# Shaping a minibinder for a bacterial alpha/beta fold hydrolase

Target hydrolase sequence: MTRIFLHGLDSSSKGRKAQYFHLNFAGMLTPDFTGDLENRLTRLREILPESGELIMVGSSFGGLMAAIYALEWPDRLNKLILLAPALNFPGFSAWQGRTSQVPTSLFIGRHDTVTPPGPVVAAAKAAFPTLTVSLLDDDHLLSRSFQQLDWPALLHI

Starting 67-residue minibinder: MIKVKEIKFKEALKIYLHSYAAKVEIKPVEKDGEIYLDAKVNGRPLTPEEEKKAQEFIDKQEEINEQ

Predicted structure:
């Protein structure tokens, strides 16, 4: 089982969410990503093993990366976890019309002004028919909720 | 420059520009009581076409956030 976290734009392997995963779950991958969307997707494809069980967590821009990867390889992921994913941005437009049956958990803040729940949830429902949505009393960073989520259960630990 | 109703739309603009740019720099500017975002992509100013498209995206983003 491989578990990986994809951070957002203004973050890194040293950011709050990445450090939480790194410190709490032995062996969970929290790599650094830089560059534009295509650069980051290229690095992601290079990091991941070609086979074996895979759970992917993506936040914001990392959520956009995770969603694209899941649609590019619709049978690859065992589970997709999206935290306020940037699905309302043009980088996702080319992937509209594709679907993956991967079990997907979406967490998004009711007060998120960067990735507003309406359009993001609509995009996720269209792409991932096996979807659970949690609309949280929170902002774009999921500042109140992130550490309250049952990560052992979500990550199948 | 990209006109915004509130500074909080800086993040949305940054995500938008990073779809095609490796480096994005955004500087808030107040001019005549209005808020603008002065953006550079990969060390250069936006072209007029890039600026037009970015402004259209921000206008839509603001519309969605107005309930």
């Amino acid at each position: 089982m491989t578990r990986i976290f994809l951070h957002g734009l203004d973050s890194s392997s040293k950011g709050r969410k990445a450090q939480y995963f790194h410190l709490n779950f032995a062996g969970m991958l929290t790599p650094d990503f830089t560059g534009d969307l295509e650069n980051r997707l290229t690095r992601l494809r290079e990091i991941l093993p070609e086979s074996g069980e895979l759970i992917m967590v993506g936040s914001s821009f990392g959520g956009l990366m995770a969603a694209i990867y899941a649609l590019e390889w619709p049978d690859r992921l065992n589970k997709l976890i999206l935290l306020a994913p940037a699905l309302n941005f043009p980088g996702f437009s080319a992937w509209q019309g594709r679907t993956s049956q991967v079990p997907t958990s979406l967490f998004i803040g009711r007060h998120d002004t960067v990735t507003p729940p309406g359009p993001v949830v609509a995009a996720a429902k269209a792409a991932f028919p096996t979807l659970t949505v949690s609309l949280l009393d929170d902002d774009h960073l999921l500042s109140r909720s992130f550490q309250q989520l049952d990560w052992p259960a979500l990550l199948h630990i | 420059m990209i006109k915004v109703k509130e500074i909080k739309f800086k993040e949305a603009l940054k995500i938008y520009l990073h779809s095609y740019a490796a480096k994005v720099e955004i500087k808030p500017v107040e001019k005549d009581g209005e808020i603008y975002l002065d953006a550079k992509v990969n060390g250069r100013p936006l072209t007029p076409e890039e600026e037009k498209k970015a402004q259209e995206f921000i206008d839509k983003q603001e519309e969605i956030n107005e309930q």

The target site is built largely from loops. It offers nonpolar side chains (L9, F61, F89, P90, V114) alongside the acidic D10 and D36. The binder lays its first helix across this surface, while its second helix meets target F89, P90 and the stretch from T113 to P119.

Every structure and binding effect described here is a computational prediction, not a measurement. Substitutions are always in the binder, and the starting design is the current lead until a candidate beats it.

## 1. A12→V

Q: Is predicted binding diminished in the A12→V variant?

A: No; it is enhanced. On the binder's first helix, alanine touches target F89. Valine keeps that contact and also reaches target V114, probably filling the nonpolar space between them. This candidate becomes the current lead.

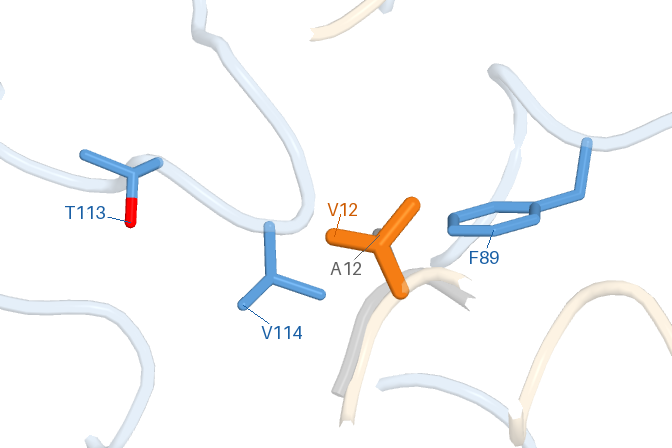
A12→V beside target F89, T113 and V114, with the old side chain gray, the new one orange and target residues blue. Here and below, any dashes link polar atoms that lie close in one sampled model; some don't hold up in repeat predictions, and the text doesn't count them.

## 2. A21→Y

Q: Which word fits the A21→Y variant's modelled binding: stronger or weaker?

A: Neither; about equal. This binder loop position only grazes target D36, even with a large ring in place. The substitution is not kept.

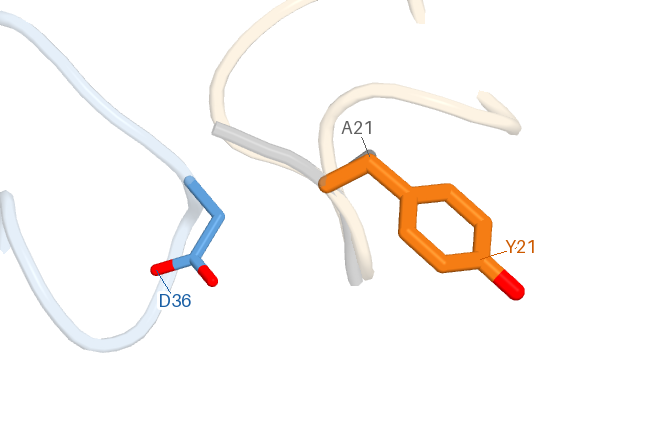
A21→Y near target D36.

## 3. F57→V/I64→Y

Q: Does F57→V/I64→Y represent an improvement in predicted binding?

A: No; it is neither better nor worse. On the second helix, the smaller valine still meets target F89 and P90, while tyrosine rests against target P119 instead of P116. Trading one proline contact for another seems to gain little, and the current lead stays.

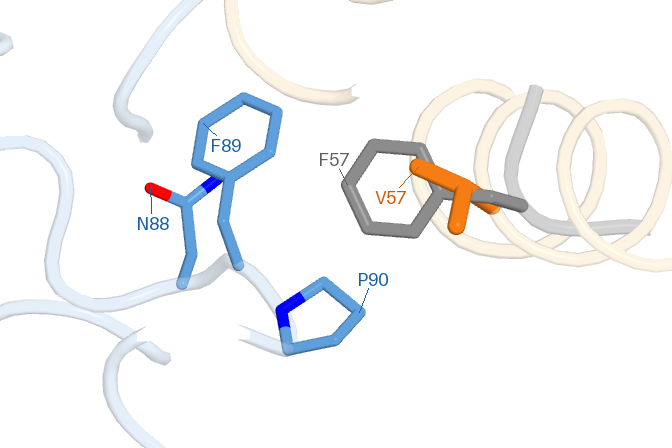
F57→V with target N88, F89 and P90.

## 4. V12→I

Q: Does V12→I leave computed binding unchanged?

A: Yes, essentially unchanged. Isoleucine spans target F89 and V114 as valine does, so its extra carbon finds no new partner. Valine remains.

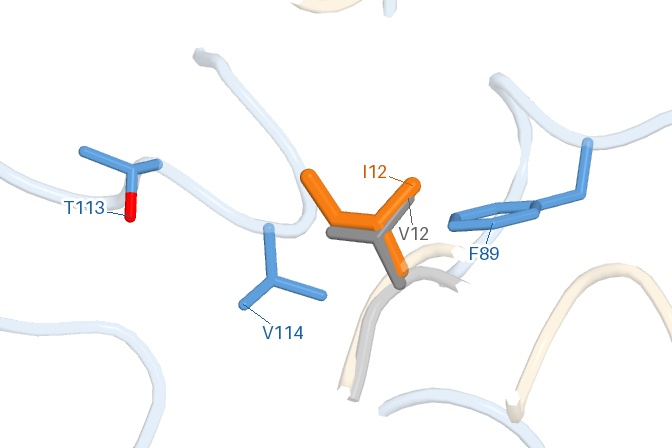
V12→I with target F89, T113 and V114.

## 5. V12→P/Y16→F/L37→F

Q: Is expected binding diminished in the V12→P/Y16→F/L37→F variant?

A: Yes, diminished. Proline still touches target F89 and V114, binder F16 still touches target F89 and P90, and binder position 37, on a strand, has no consistent target contact. Elsewhere, binder K8 loses target T113 and binder F57 loses target P90. Proline may distort the first helix, but the three effects cannot be separated. The candidate is dropped.

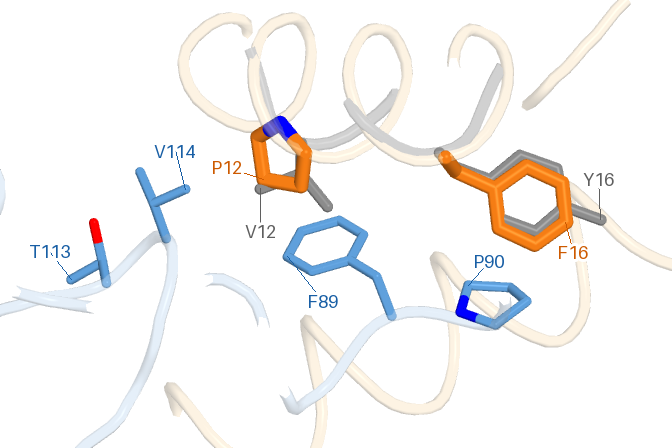
V12→P/Y16→F with target F89, P90, T113 and V114.

## 6. I15→W/A22→K

Q: Is the I15→W/A22→K variant's predicted binding stronger or weaker?

A: Much weaker. In the current lead, binder I15 nestles among target L9, F61 and F89, and binder A22 lies against target G35. The variant cannot be placed reliably on the target, so its contacts are unknown. Tryptophan may be too bulky for that hollow, though lysine in the loop could also contribute. Neither is kept.

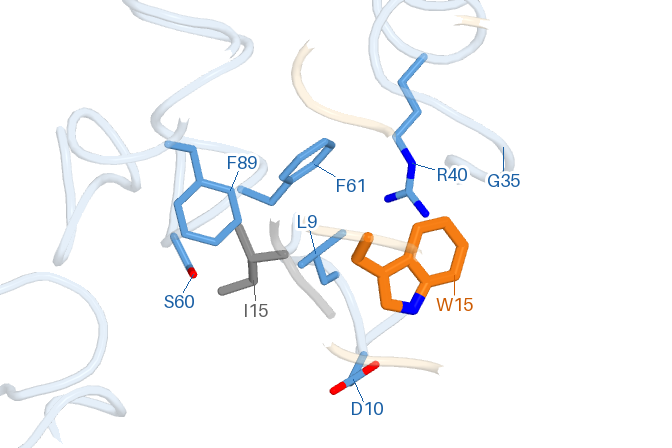
I15→W amid target residues including L9, F61 and F89.

## 7. H18→K

Q: Does H18→K improve modelled binding?

A: No; it comes out level. Binder H18 touches target L9 and F61 and shares a backbone hydrogen bond with target L37. Lysine retains only the L9 contact and brings positive charge near target R40. These changes look unfavorable and do not explain the tie. Histidine stays.

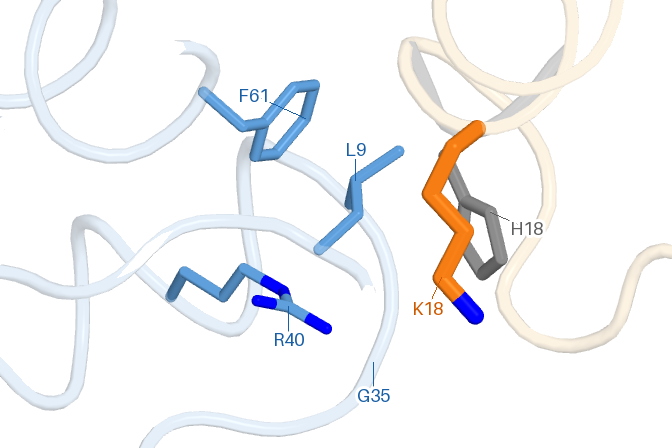
H18→K with target L9, G35, R40 and F61.

## 8. K14→H

Q: Does K14→H leave predicted binding unchanged?

A: Yes, about the same. The salt bridge to target D10 becomes a hydrogen bond, and contact with target L9 persists. A polar partner may be enough for this aspartate. The current lead keeps lysine.

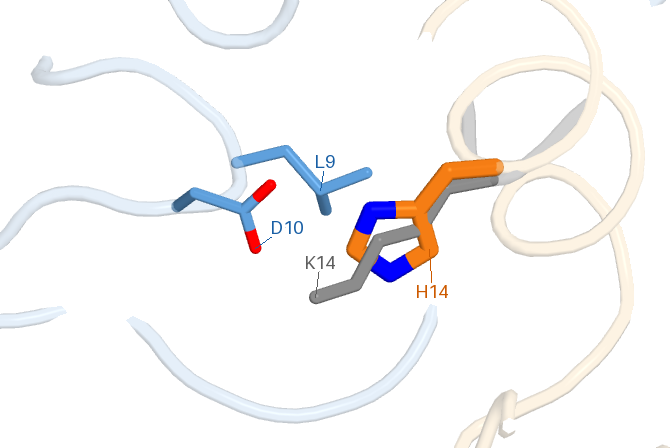
K14→H beside target L9 and D10.

## 9. Y16→F/A21→L

Q: Is computed binding diminished by Y16→F/A21→L?

A: Yes, greatly. Phenylalanine lacks tyrosine's hydroxyl but still lies against target F89 and P90, and leucine, like alanine, merely brushes target D36. Binder A22 loses target G35, which might reflect a shifted loop, but contacts are gained elsewhere and the size of the drop is unexplained. The pair is discarded.

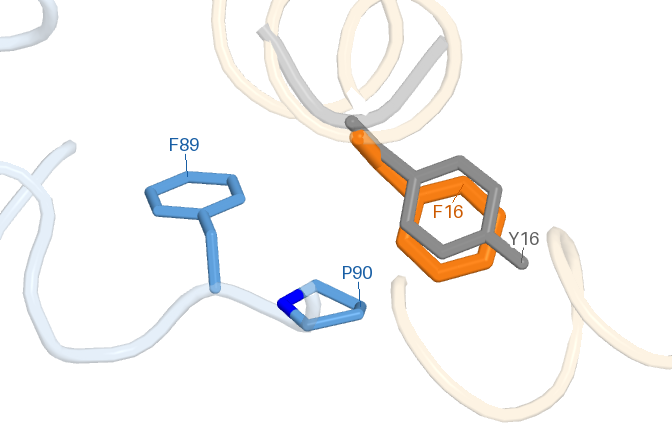
Y16→F beside target F89 and P90.

## 10. F57→V

Q: With F57→V alone, is expected binding stronger or weaker?

A: Neither; about equal. Valine holds target P90 but loses F89. Meanwhile, binder Q61 gains contact with target P116 and a hydrogen bond to the backbone of target T113, perhaps compensating. The current lead stands.

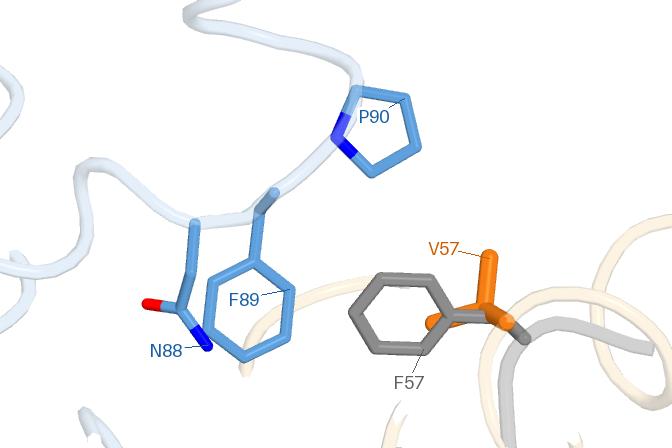
F57→V near target N88, F89 and P90.

## 11. V12→L/K14→Y

Q: Does V12→L/K14→Y represent an improvement in predicted binding?

A: No, a regression. Leucine touches target V114 but no longer F89, and tyrosine replaces the salt bridge to target D10 with a hydrogen bond. Binder K8 and H18 also lose target T113 and F61, respectively. Since K14→H gives up the salt bridge at no evident cost, poorer packing is the likelier cause. Neither substitution carries forward.

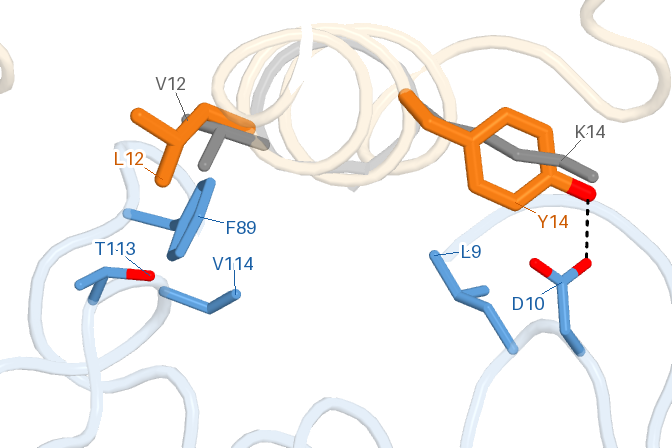
V12→L/K14→Y with target L9, D10, F89, T113 and V114.

## 12. S19→Q/K27→I

Q: Does S19→Q/K27→I leave modelled binding unchanged?

A: No, it goes up sharply. Binder S19, on the first helix, scarcely reaches target L37 and G91. The longer glutamine hydrogen-bonds to the backbone of target G91, while its own backbone bonds with that of target L37. Binder position 27, on a strand, has no lasting target contact before or after. The new bonds are the plausible explanation, although neither substitution is tested alone. Both enter the current lead.

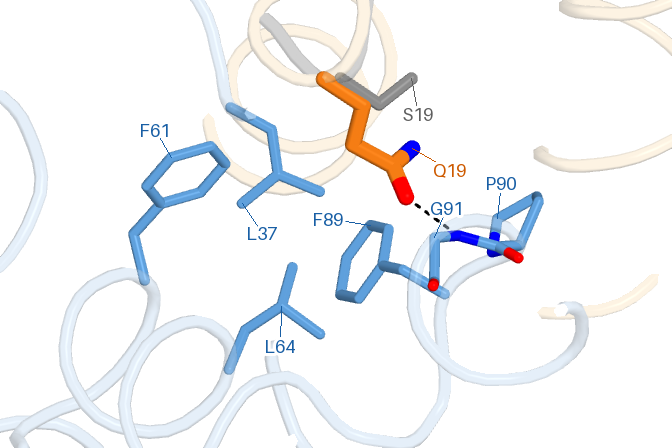
S19→Q amid target residues including L37, F89 and G91.

## 13. I15→G/Y16→M/N65→L

Q: Is predicted binding diminished in the I15→G/Y16→M/N65→L variant?

A: Yes, severely. Glycine all but loses isoleucine's contacts with target L9, F61 and F89, and methionine keeps target P90 but not F89. On the second helix, leucine retains target T113 and adds P116. An emptied hydrophobic hollow and a more flexible first helix could explain the loss, though no substitution is isolated. The current lead stays.

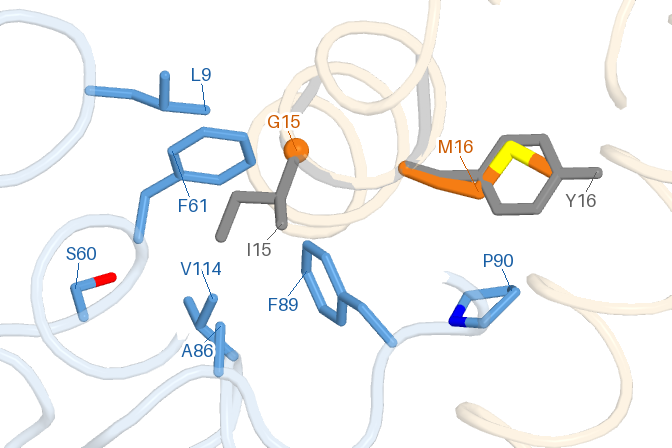
I15→G/Y16→M amid target residues including L9, F61, F89 and P90.

## 14. K8→R/Y16→L/N65→H

Q: Which word fits computed binding for K8→R/Y16→L/N65→H: stronger or weaker?

A: Neither; roughly equal. Binder positions 8 and 65 still touch target T113, and leucine covers target F89 and P90 as tyrosine does. An aromatic ring at binder position 16 thus appears dispensable in this combination. The candidate is not adopted.

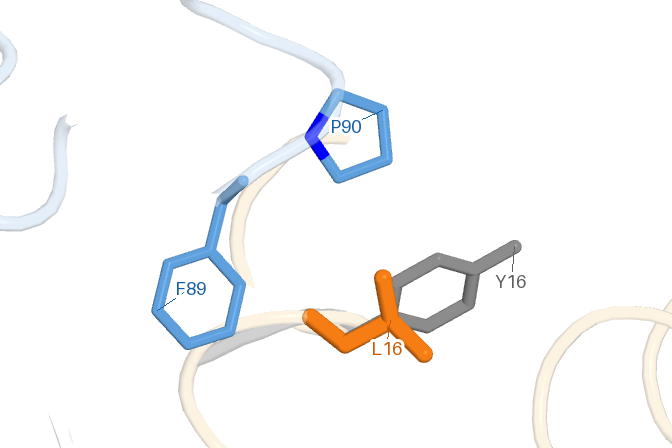
Y16→L beside target F89 and P90.

## 15. F9→S/V12→I/A21→Y

Q: Does F9→S/V12→I/A21→Y represent an improvement in expected binding?

A: Yes, an improvement. Binder position 9 has no regular target contact with either side chain, position 12 still spans target F89 and V114, and position 21 still skims target G35 and D36. The contacts do not explain the gain. V12→I and A21→Y are each neutral on an earlier lead, so F9→S, the combination or the changed background may matter. All three join the current lead.

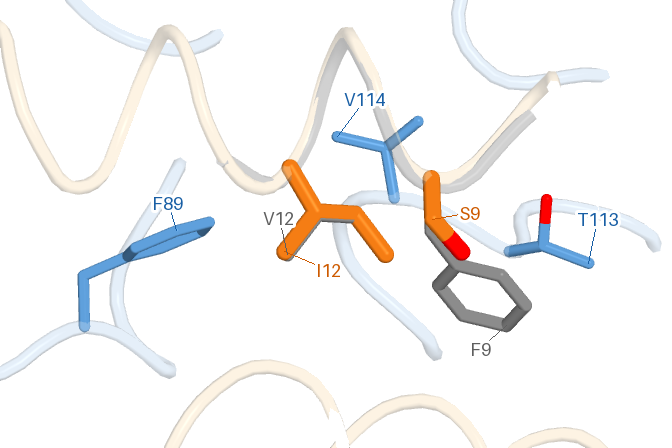
F9→S/V12→I with target F89, T113 and V114.

## 16. E11→Y/H18→V/A22→S

Q: Does E11→Y/H18→V/A22→S leave predicted binding unchanged?

A: Yes, effectively. Tyrosine touches target V114 as glutamate does. Valine preserves histidine's contacts with target L9 and F61, plus the backbone bond to target L37. Serine stays against target G35 and adds a hydrogen bond to target N39, without net benefit to the candidate. None is retained.

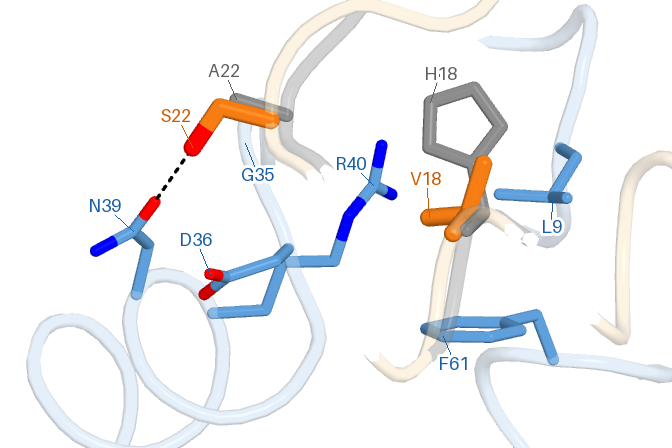
H18→V/A22→S amid target residues including L9, G35, N39 and F61.

## 17. K8→T

Q: Is modelled binding diminished in the K8→T variant?

A: No, it is undiminished, though no better. The shorter threonine nearly loses touch with target T113, suggesting that this contact contributes little. Lysine stays.

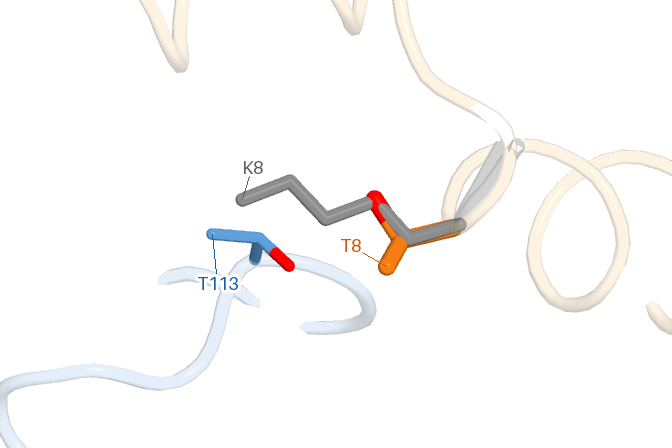
K8→T beside target T113.

## The final design

The best design is candidate 15, which is predicted to bind far better than the start and differs from it by F9→S/A12→I/S19→Q/A21→Y/K27→I.

Final sequence: MIKVKEIKSKEILKIYLHQYYAKVEIIPVEKDGEIYLDAKVNGRPLTPEEEKKAQEFIDKQEEINEQ

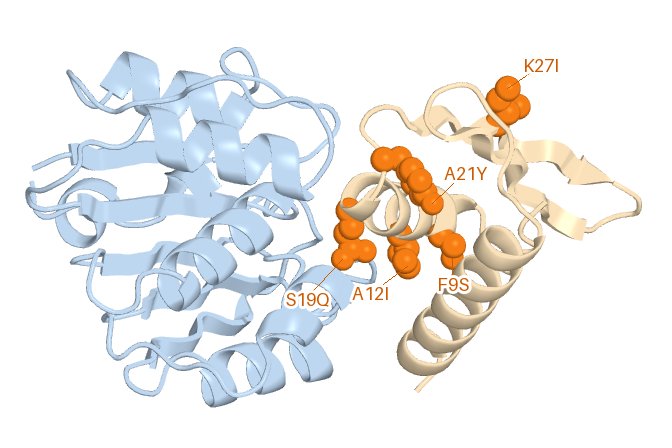
The final complex, with the target pale blue, the binder pale orange and side chains that differ from the start as orange spheres.

## What this target wants

The predictions favor a first helix that fits closely against the target's nonpolar patch. Binder position 12 suits valine or isoleucine, which bridge target F89 and V114. Position 15 suits isoleucine among target L9, F61 and F89, and position 16 accepts tyrosine or, in one combination, leucine over target F89 and P90.

Around this core, they favor glutamine at binder position 19, reaching the backbone of target G91; it arrives with K27→I in the largest gain. Lysine or histidine at binder position 14 can partner target D10. Binder positions 8, 18 and 57 tolerate the replacements tried.

The predictions disfavor candidates carrying tryptophan or glycine at binder position 15, proline or leucine at 12, or phenylalanine or methionine at 16. Each of these appears only alongside other substitutions, so the advice to avoid them is an inference.